Designing a nanobody against a DUF4224 protein

The target is a DUF4224 domain-containing protein from Alcaligenaceae.

Target sequence: MPETSILLKRPELEELTGTKQPLRMAAWLERRHWVYEPPERRGEIPKVSRQHFEDRMSGKSTTPRRSGPRVDFFLTS

Starting nanobody, numbered sequentially like the target: QVQLQESGGGLVQPGGSLRLSCAASGFISSGGARGWFRQAPGKEREFVAASISLFGFTNYADSVKGRFTISTDNAKNTVYLQMNSLNSGDTAVYYCAARNSPNGPVRIEGNYDYWGQGTQVTVSS

Backbone model:
Amino acid sequence: MPETSILLKRPELEELTGTKQPLRMAAWLERRHWVYEPPERRGEIPKVSRQHFEDRMSGKSTTPRRSGPRVDFFLTS
Amino acid sequence: QVQLQESGGGLVQPGGSLRLSCAASGFISSGGARGWFRQAPGKEREFVAASISLFGFTNYADSVKGRFTISTDNAKNTVYLQMNSLNSGDTAVYYCAARNSPNGPVRIEGNYDYWGQGTQVTVSS
């Protein structure tokens, strides 16, 4: 298997979300409109694809939800 | 507090190569981002490249893709930009940038907390 997994690994999610608790990870992802699968079992981390992470970091989004203009830092001109 | 120091800029002929370095004094998380931006005279500063080493992530501006390579040496707390096949459009002051936050697009200068002073790259025949 390649060293780069298709899904984000636990340390990567911990760093991204700032928590080690899977339910809080999922809450963080939900509030920010990430595409993920919630944990199916106790202790499982949410499933976030590495491709989705890369799309978010590059400024792209694969989610069909469109955020209109937001209060976050956004330059329209 | 993190301070960034660029080096490796200079004068180079078209088609030539340069390697820029940016050493950090202080901690930058492997989940943070390290990036390069550039500003040509009379133009706005633009994104060049960025990496987030924990995630194995790199991203390049279309204008440099295939010619520039970003890399990181964590032991030296240094990020590099290898620039090949340089042309006059690459003439600019190159700035190193870093953030410890793991979130937000890497192309947006407002998402970076620390900036170097810049190093001049001049491509002339």

All structures and outcomes here are computed rather than measured, with each verdict resting on how a predicted interface scores.

What happens when the binder takes F57L in CDR2 and R99H in CDR3?

Result: The pair is predicted to be very harmful, and the starting design stays. Binder F57 lies against target F53, E54, M57 and S58, while R99 only grazes target M57. The variant has no reliable docked position. Leucine may cover too little of that surface, but the histidine could also be responsible.

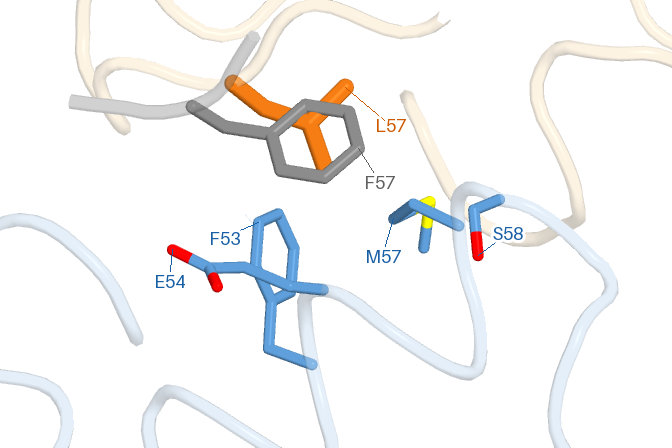
F57L beside target F53, E54, M57 and S58, with the old side chain gray, the new one orange and target residues blue. Dashes in these pictures mark polar contacts in a single prediction; the description keeps to bonds found in a majority of the models.

How does the binder fare with G31L in CDR1 and N103R in CDR3?

Result: This variant is far inferior by the score and is dropped. Originally, binder G31 brushes target E15 and N103 rests on target W28. Both replacements add bulk, which might crowd the interface, but the new complex is too uncertain to show this.

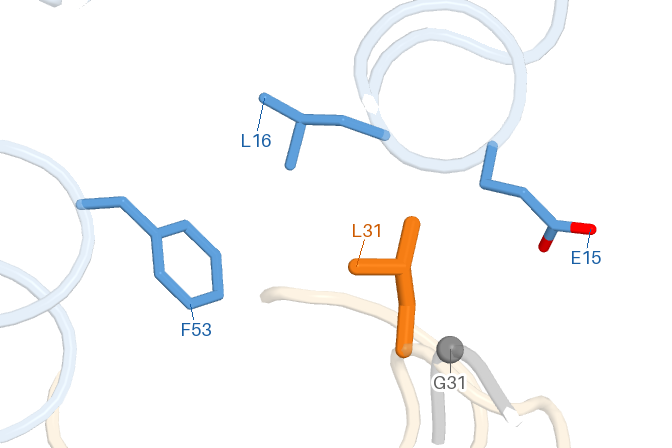
G31L near target E15, L16 and F53.

What comes of combining L54K in CDR2 with V106W in CDR3?

Result: They are predicted to be very harmful, and neither is kept. Binder L54 sits against target E12 and E15, and V106 both touches target M57 and forms a backbone-to-backbone hydrogen bond with it. Lysine might seem suited to the glutamates, yet with tryptophan also present the model cannot place the binder dependably. Either substitution could be the cause.

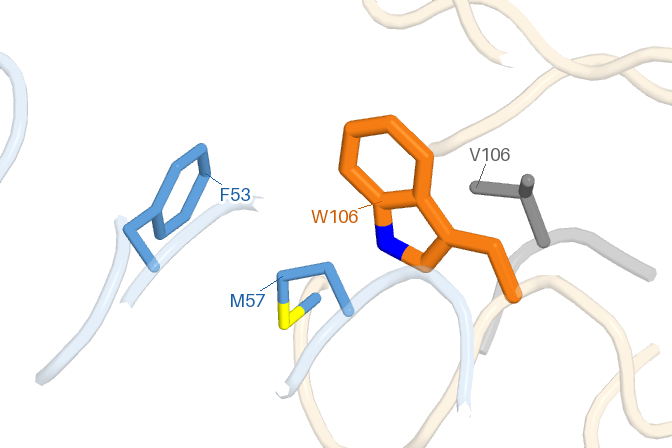
V106W near target F53 and M57.

What does G56R do in CDR2?

Result: It is predicted to be helpful and enters the best design so far. The glycine has no consistent target contact, whereas arginine just reaches target E3 and T4. A long, positive side chain plausibly suits this acidic N-terminal stretch, although the contact is light and no salt bridge appears.

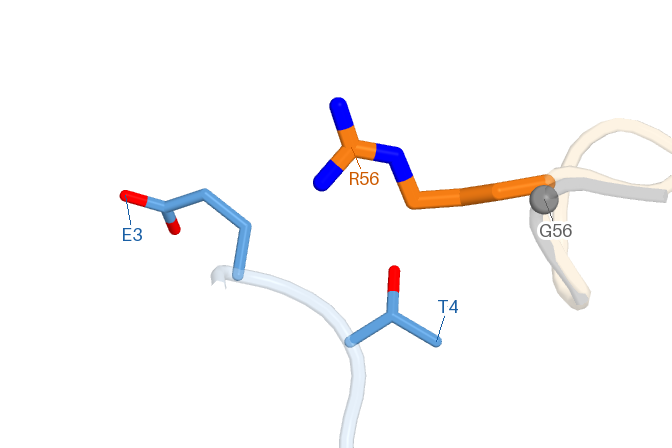
G56R near target E3 and T4.

What follows from S29H in CDR1 together with L54N in CDR2?

Result: The design is inferior by the score, so both are discarded. Binder S29 hydrogen-bonds to target E15, which histidine merely skims. N54 makes its own hydrogen bond to E15 but gives up the leucine's contact with target E12. Elsewhere, binder F55 gains target L16, and P102 replaces N103 against target W28. Lost nonpolar coverage at position 54 may matter, though this trial cannot separate the two substitutions.

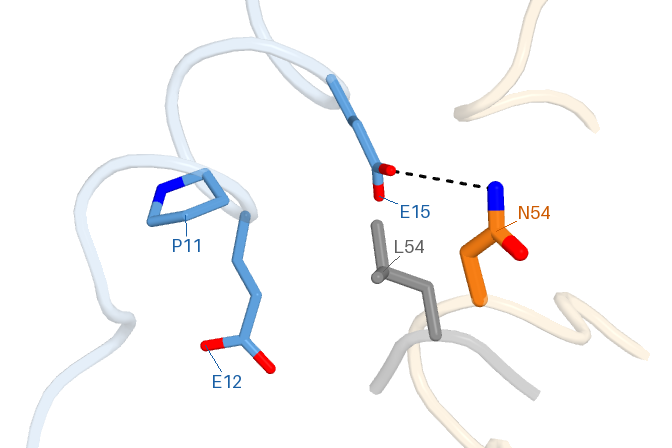
L54N near target P11, E12 and E15.

How does P105S in CDR3 affect the design?

Result: The substitution is predicted to be harmless, with about the same score, and is not adopted. Proline rests on target G59. Serine instead hydrogen-bonds to the backbone of target M57 and G59, and binder R107 settles against target S58. The new bonds may only offset the loss of proline's packing and rigidity.

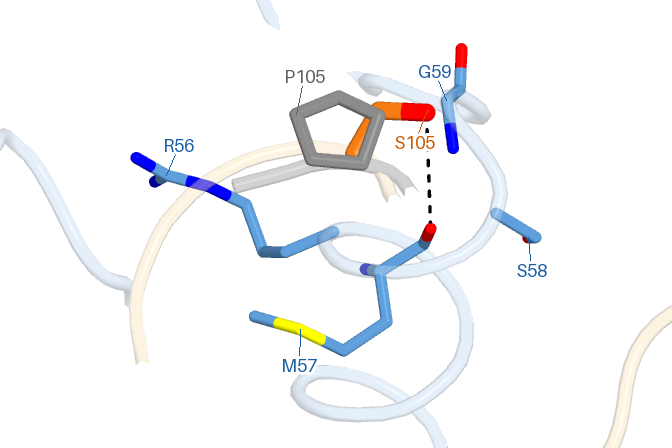
P105S near target R56, M57, S58 and G59.

What is the effect of F55W in CDR2?

Result: It is predicted to be very harmful, so phenylalanine stays. Binder F55 nestles among target L8, E12 and F53, and its backbone hydrogen-bonds to target R50. With tryptophan, no convincing complex emerges. The larger double ring probably does not fit this site.

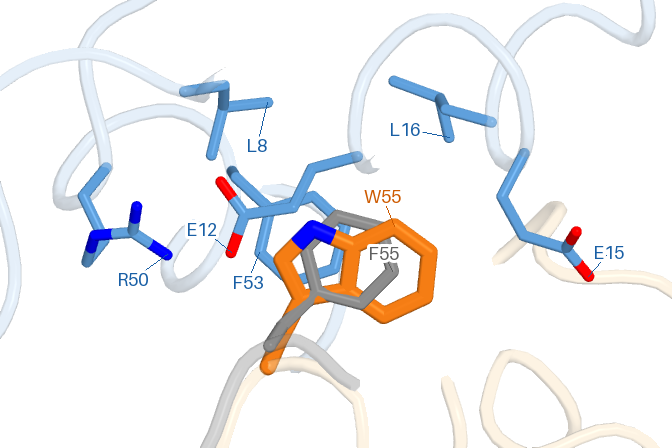
F55W near target L8, E12, E15, L16, R50 and F53.

What happens with S29G in CDR1?

Result: This is predicted to be harmless, bringing no clear gain, and serine is retained. Glycine loses the hydrogen bond to target E15 and makes no lasting contact in its place. That bond therefore seems to contribute little, perhaps because water can satisfy the glutamate just as well.

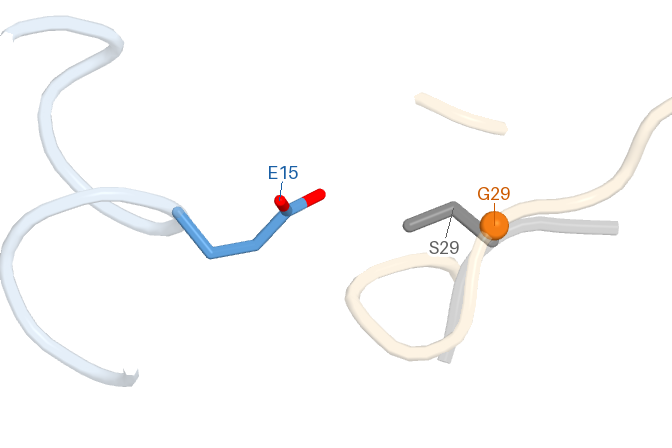
S29G near target E15.

How does the design respond to P102F in CDR3?

Result: The variant is superior by the score and becomes the best design so far. Proline touches target E15 and L16, and phenylalanine keeps both while extending to target F53 and M57. Binder I52 also gains target F53, while N103 leaves target W28. The aromatic ring likely helps by covering a hydrophobic patch that proline cannot span.

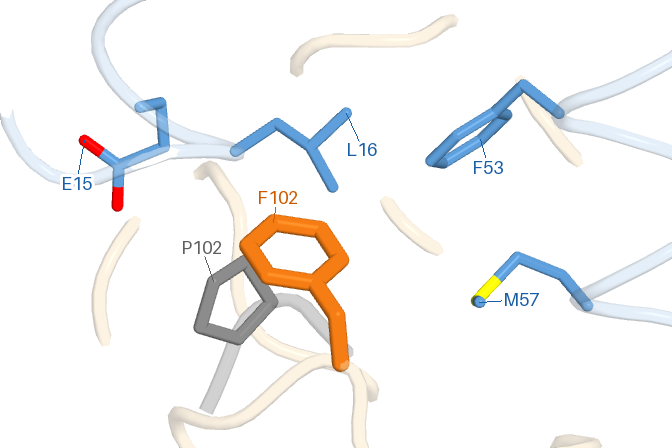
P102F near target E15, L16, F53 and M57.

What do S53P in CDR2 and P105S in CDR3 do together?

Result: The pair is predicted to be helpful, and both are carried forward. Binder position 53 has no consistent target contact as either residue. S105 trades proline's contact with target G59 for a hydrogen bond to the backbone of target M57, and binder R107 takes over from F57 against target S58. Proline might stiffen CDR2 favorably. However, P105S was neutral alone in an earlier design and S53P is never tested alone, so the credit remains shared.

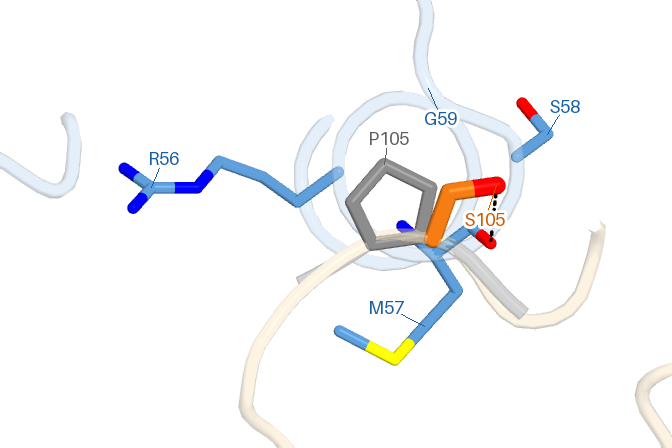
P105S near target R56, M57, S58 and G59.

What changes with S101T and N103E, both in CDR3?

Result: They leave the score about level, are predicted to be harmless and are not kept. Neither original residue now contacts the target consistently, and nor does T101. Binder E103 forms a salt bridge with target R32. Such a charge pair may repay little more than the cost of shedding its water.

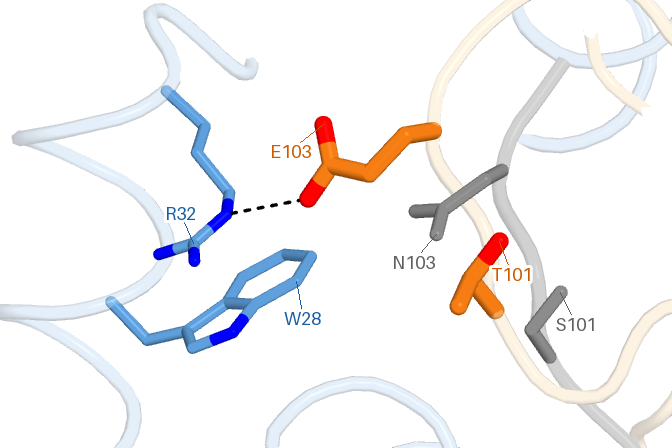
N103E and S101T, with target W28 and R32.

How does I52W in CDR2 fare?

Result: It is far inferior by the score, and isoleucine remains. Tryptophan touches the same target residues, F53 and M57, but binder F102 loses both. New contacts from binder F57 to target F53 and from S105 to the backbone of target G59 do not compensate. The bulky ring appears to displace F102 from their shared patch.

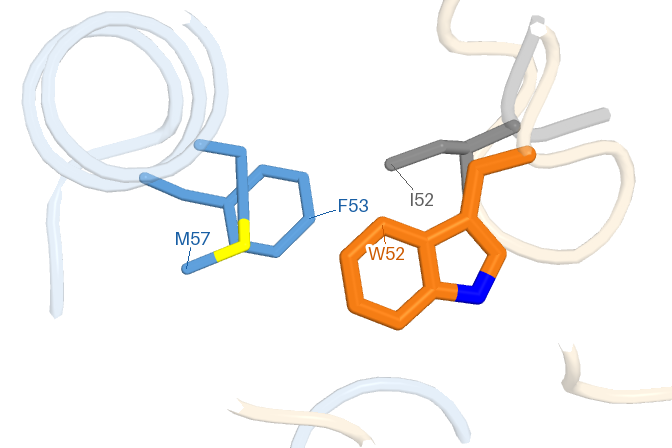
I52W near target F53 and M57.

What comes of G31Y in CDR1 with S105Y in CDR3?

Result: The combination is predicted to be very harmful and is set aside. Binder G31 lies just within reach of target E15, and S105 hydrogen-bonds to the backbone of target M57. With both tyrosines, the binder's placement becomes uncertain. Either ring may be too large for its position.

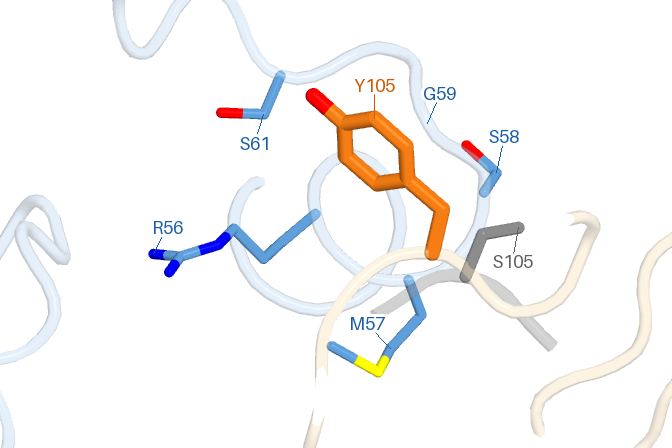
S105Y near target R56, M57, S58, G59 and S61.

What do G110E and N111D do in CDR3?

Result: Both together are predicted to be harmless, but with the score essentially unchanged they are left out. Neither position holds a target contact before or after, which probably explains why the added charges matter little. Elsewhere, binder N59 gains a hydrogen bond to target S58, while I52 loses target F53 and R107 loses target S58.

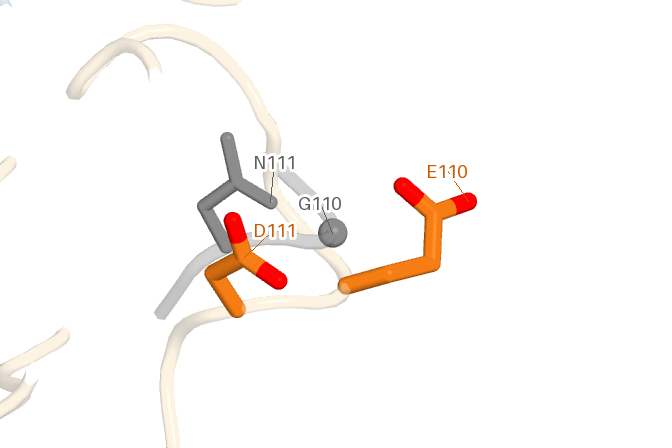
G110E and N111D, with no target residue close enough to be drawn.

How does the binder respond to F102W and V106L in CDR3?

Result: The design is far inferior by the score, and neither substitution stays. W102 retains target E15, L16 and F53 and adds a hydrogen bond to the E15 backbone, but loses target M57. L106 preserves valine's packing and backbone bond with M57, while binder S105 loses its bond to that residue. The larger side chains may together disturb the fit around this methionine.

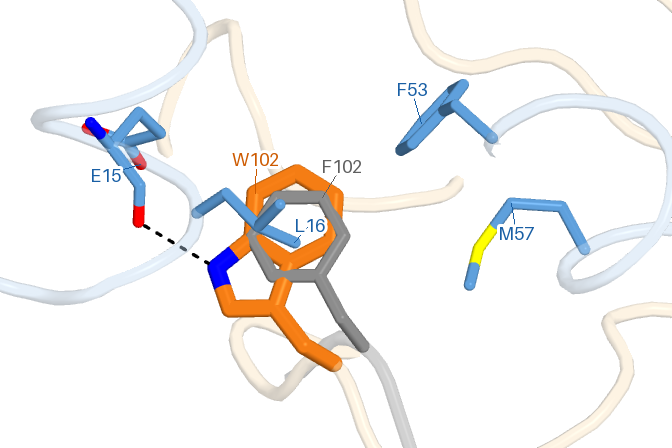
F102W near target E15, L16, F53 and M57.

What is the effect of F55L in CDR2?

Result: It is predicted to be very harmful and is rejected. Phenylalanine's contacts with target L8, E12 and F53 give way to a complex that cannot be modelled with confidence. Since both the smaller leucine and the larger tryptophan fare badly, the site seems to require phenylalanine's particular size and flat shape.

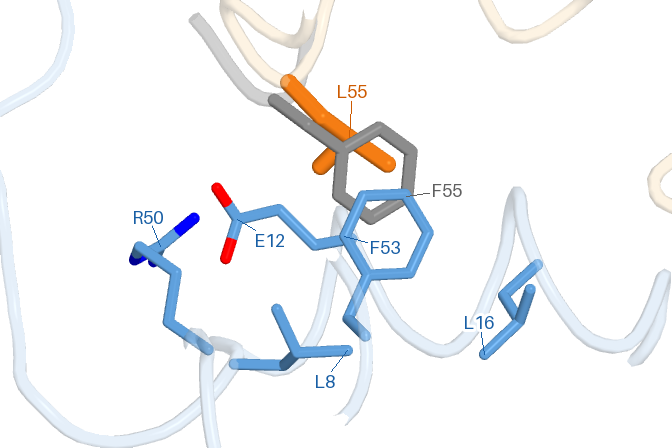
F55L near target L8, E12, L16, R50 and F53.

What does F102P, a return to the starting residue in CDR3, do?

Result: The reversion is inferior by the score, so F102 stays. Of target E15, L16, F53 and M57, proline keeps only L16, and binder I52 also loses target F53. This supports the inference that the ring ties the hydrophobic patch together.

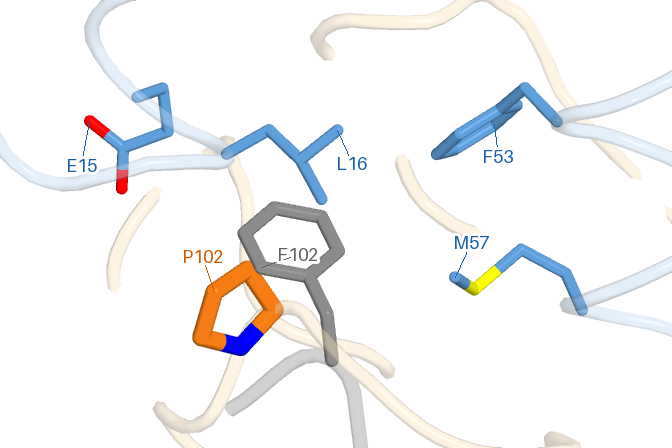
F102P near target E15, L16, F53 and M57.

The best design overall carries S53P, G56R, P102F and P105S. It is far superior to the start by the score, and its interface is predicted with confidence.

Final sequence: QVQLQESGGGLVQPGGSLRLSCAASGFISSGGARGWFRQAPGKEREFVAASIPLFRFTNYADSVKGRFTISTDNAKNTVYLQMNSLNSGDTAVYYCAARNSFNGSVRIEGNYDYWGQGTQVTVSS

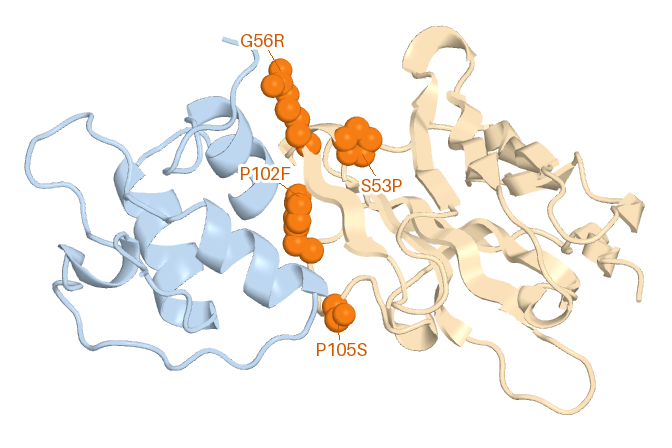
The whole final complex, with the target pale blue, the binder pale orange and side chains that differ from the start as orange spheres.

What does this target want from a binder?

The predictions favor closely fitted hydrophobic side chains over target L8, L16, F53 and M57. Binder positions 55 and 102 do best with phenylalanine, and position 52 with isoleucine rather than tryptophan. Binder L54 lies against target E12 and E15, F57 against target E54 and M57, and V106 holds the M57 backbone. These three look worth keeping, though they were replaced only in paired substitutions.

At the edges, the predictions favor arginine at binder position 56, which ends up against target P2, and P53 together with S105, whose hydroxyl reaches the target backbone. They disfavor resizing F55 or crowding the patch with tryptophan, and suggest caution with bulky residues at binder positions 31, 105 and 106. An added hydrogen bond or salt bridge does not by itself promise better predicted binding.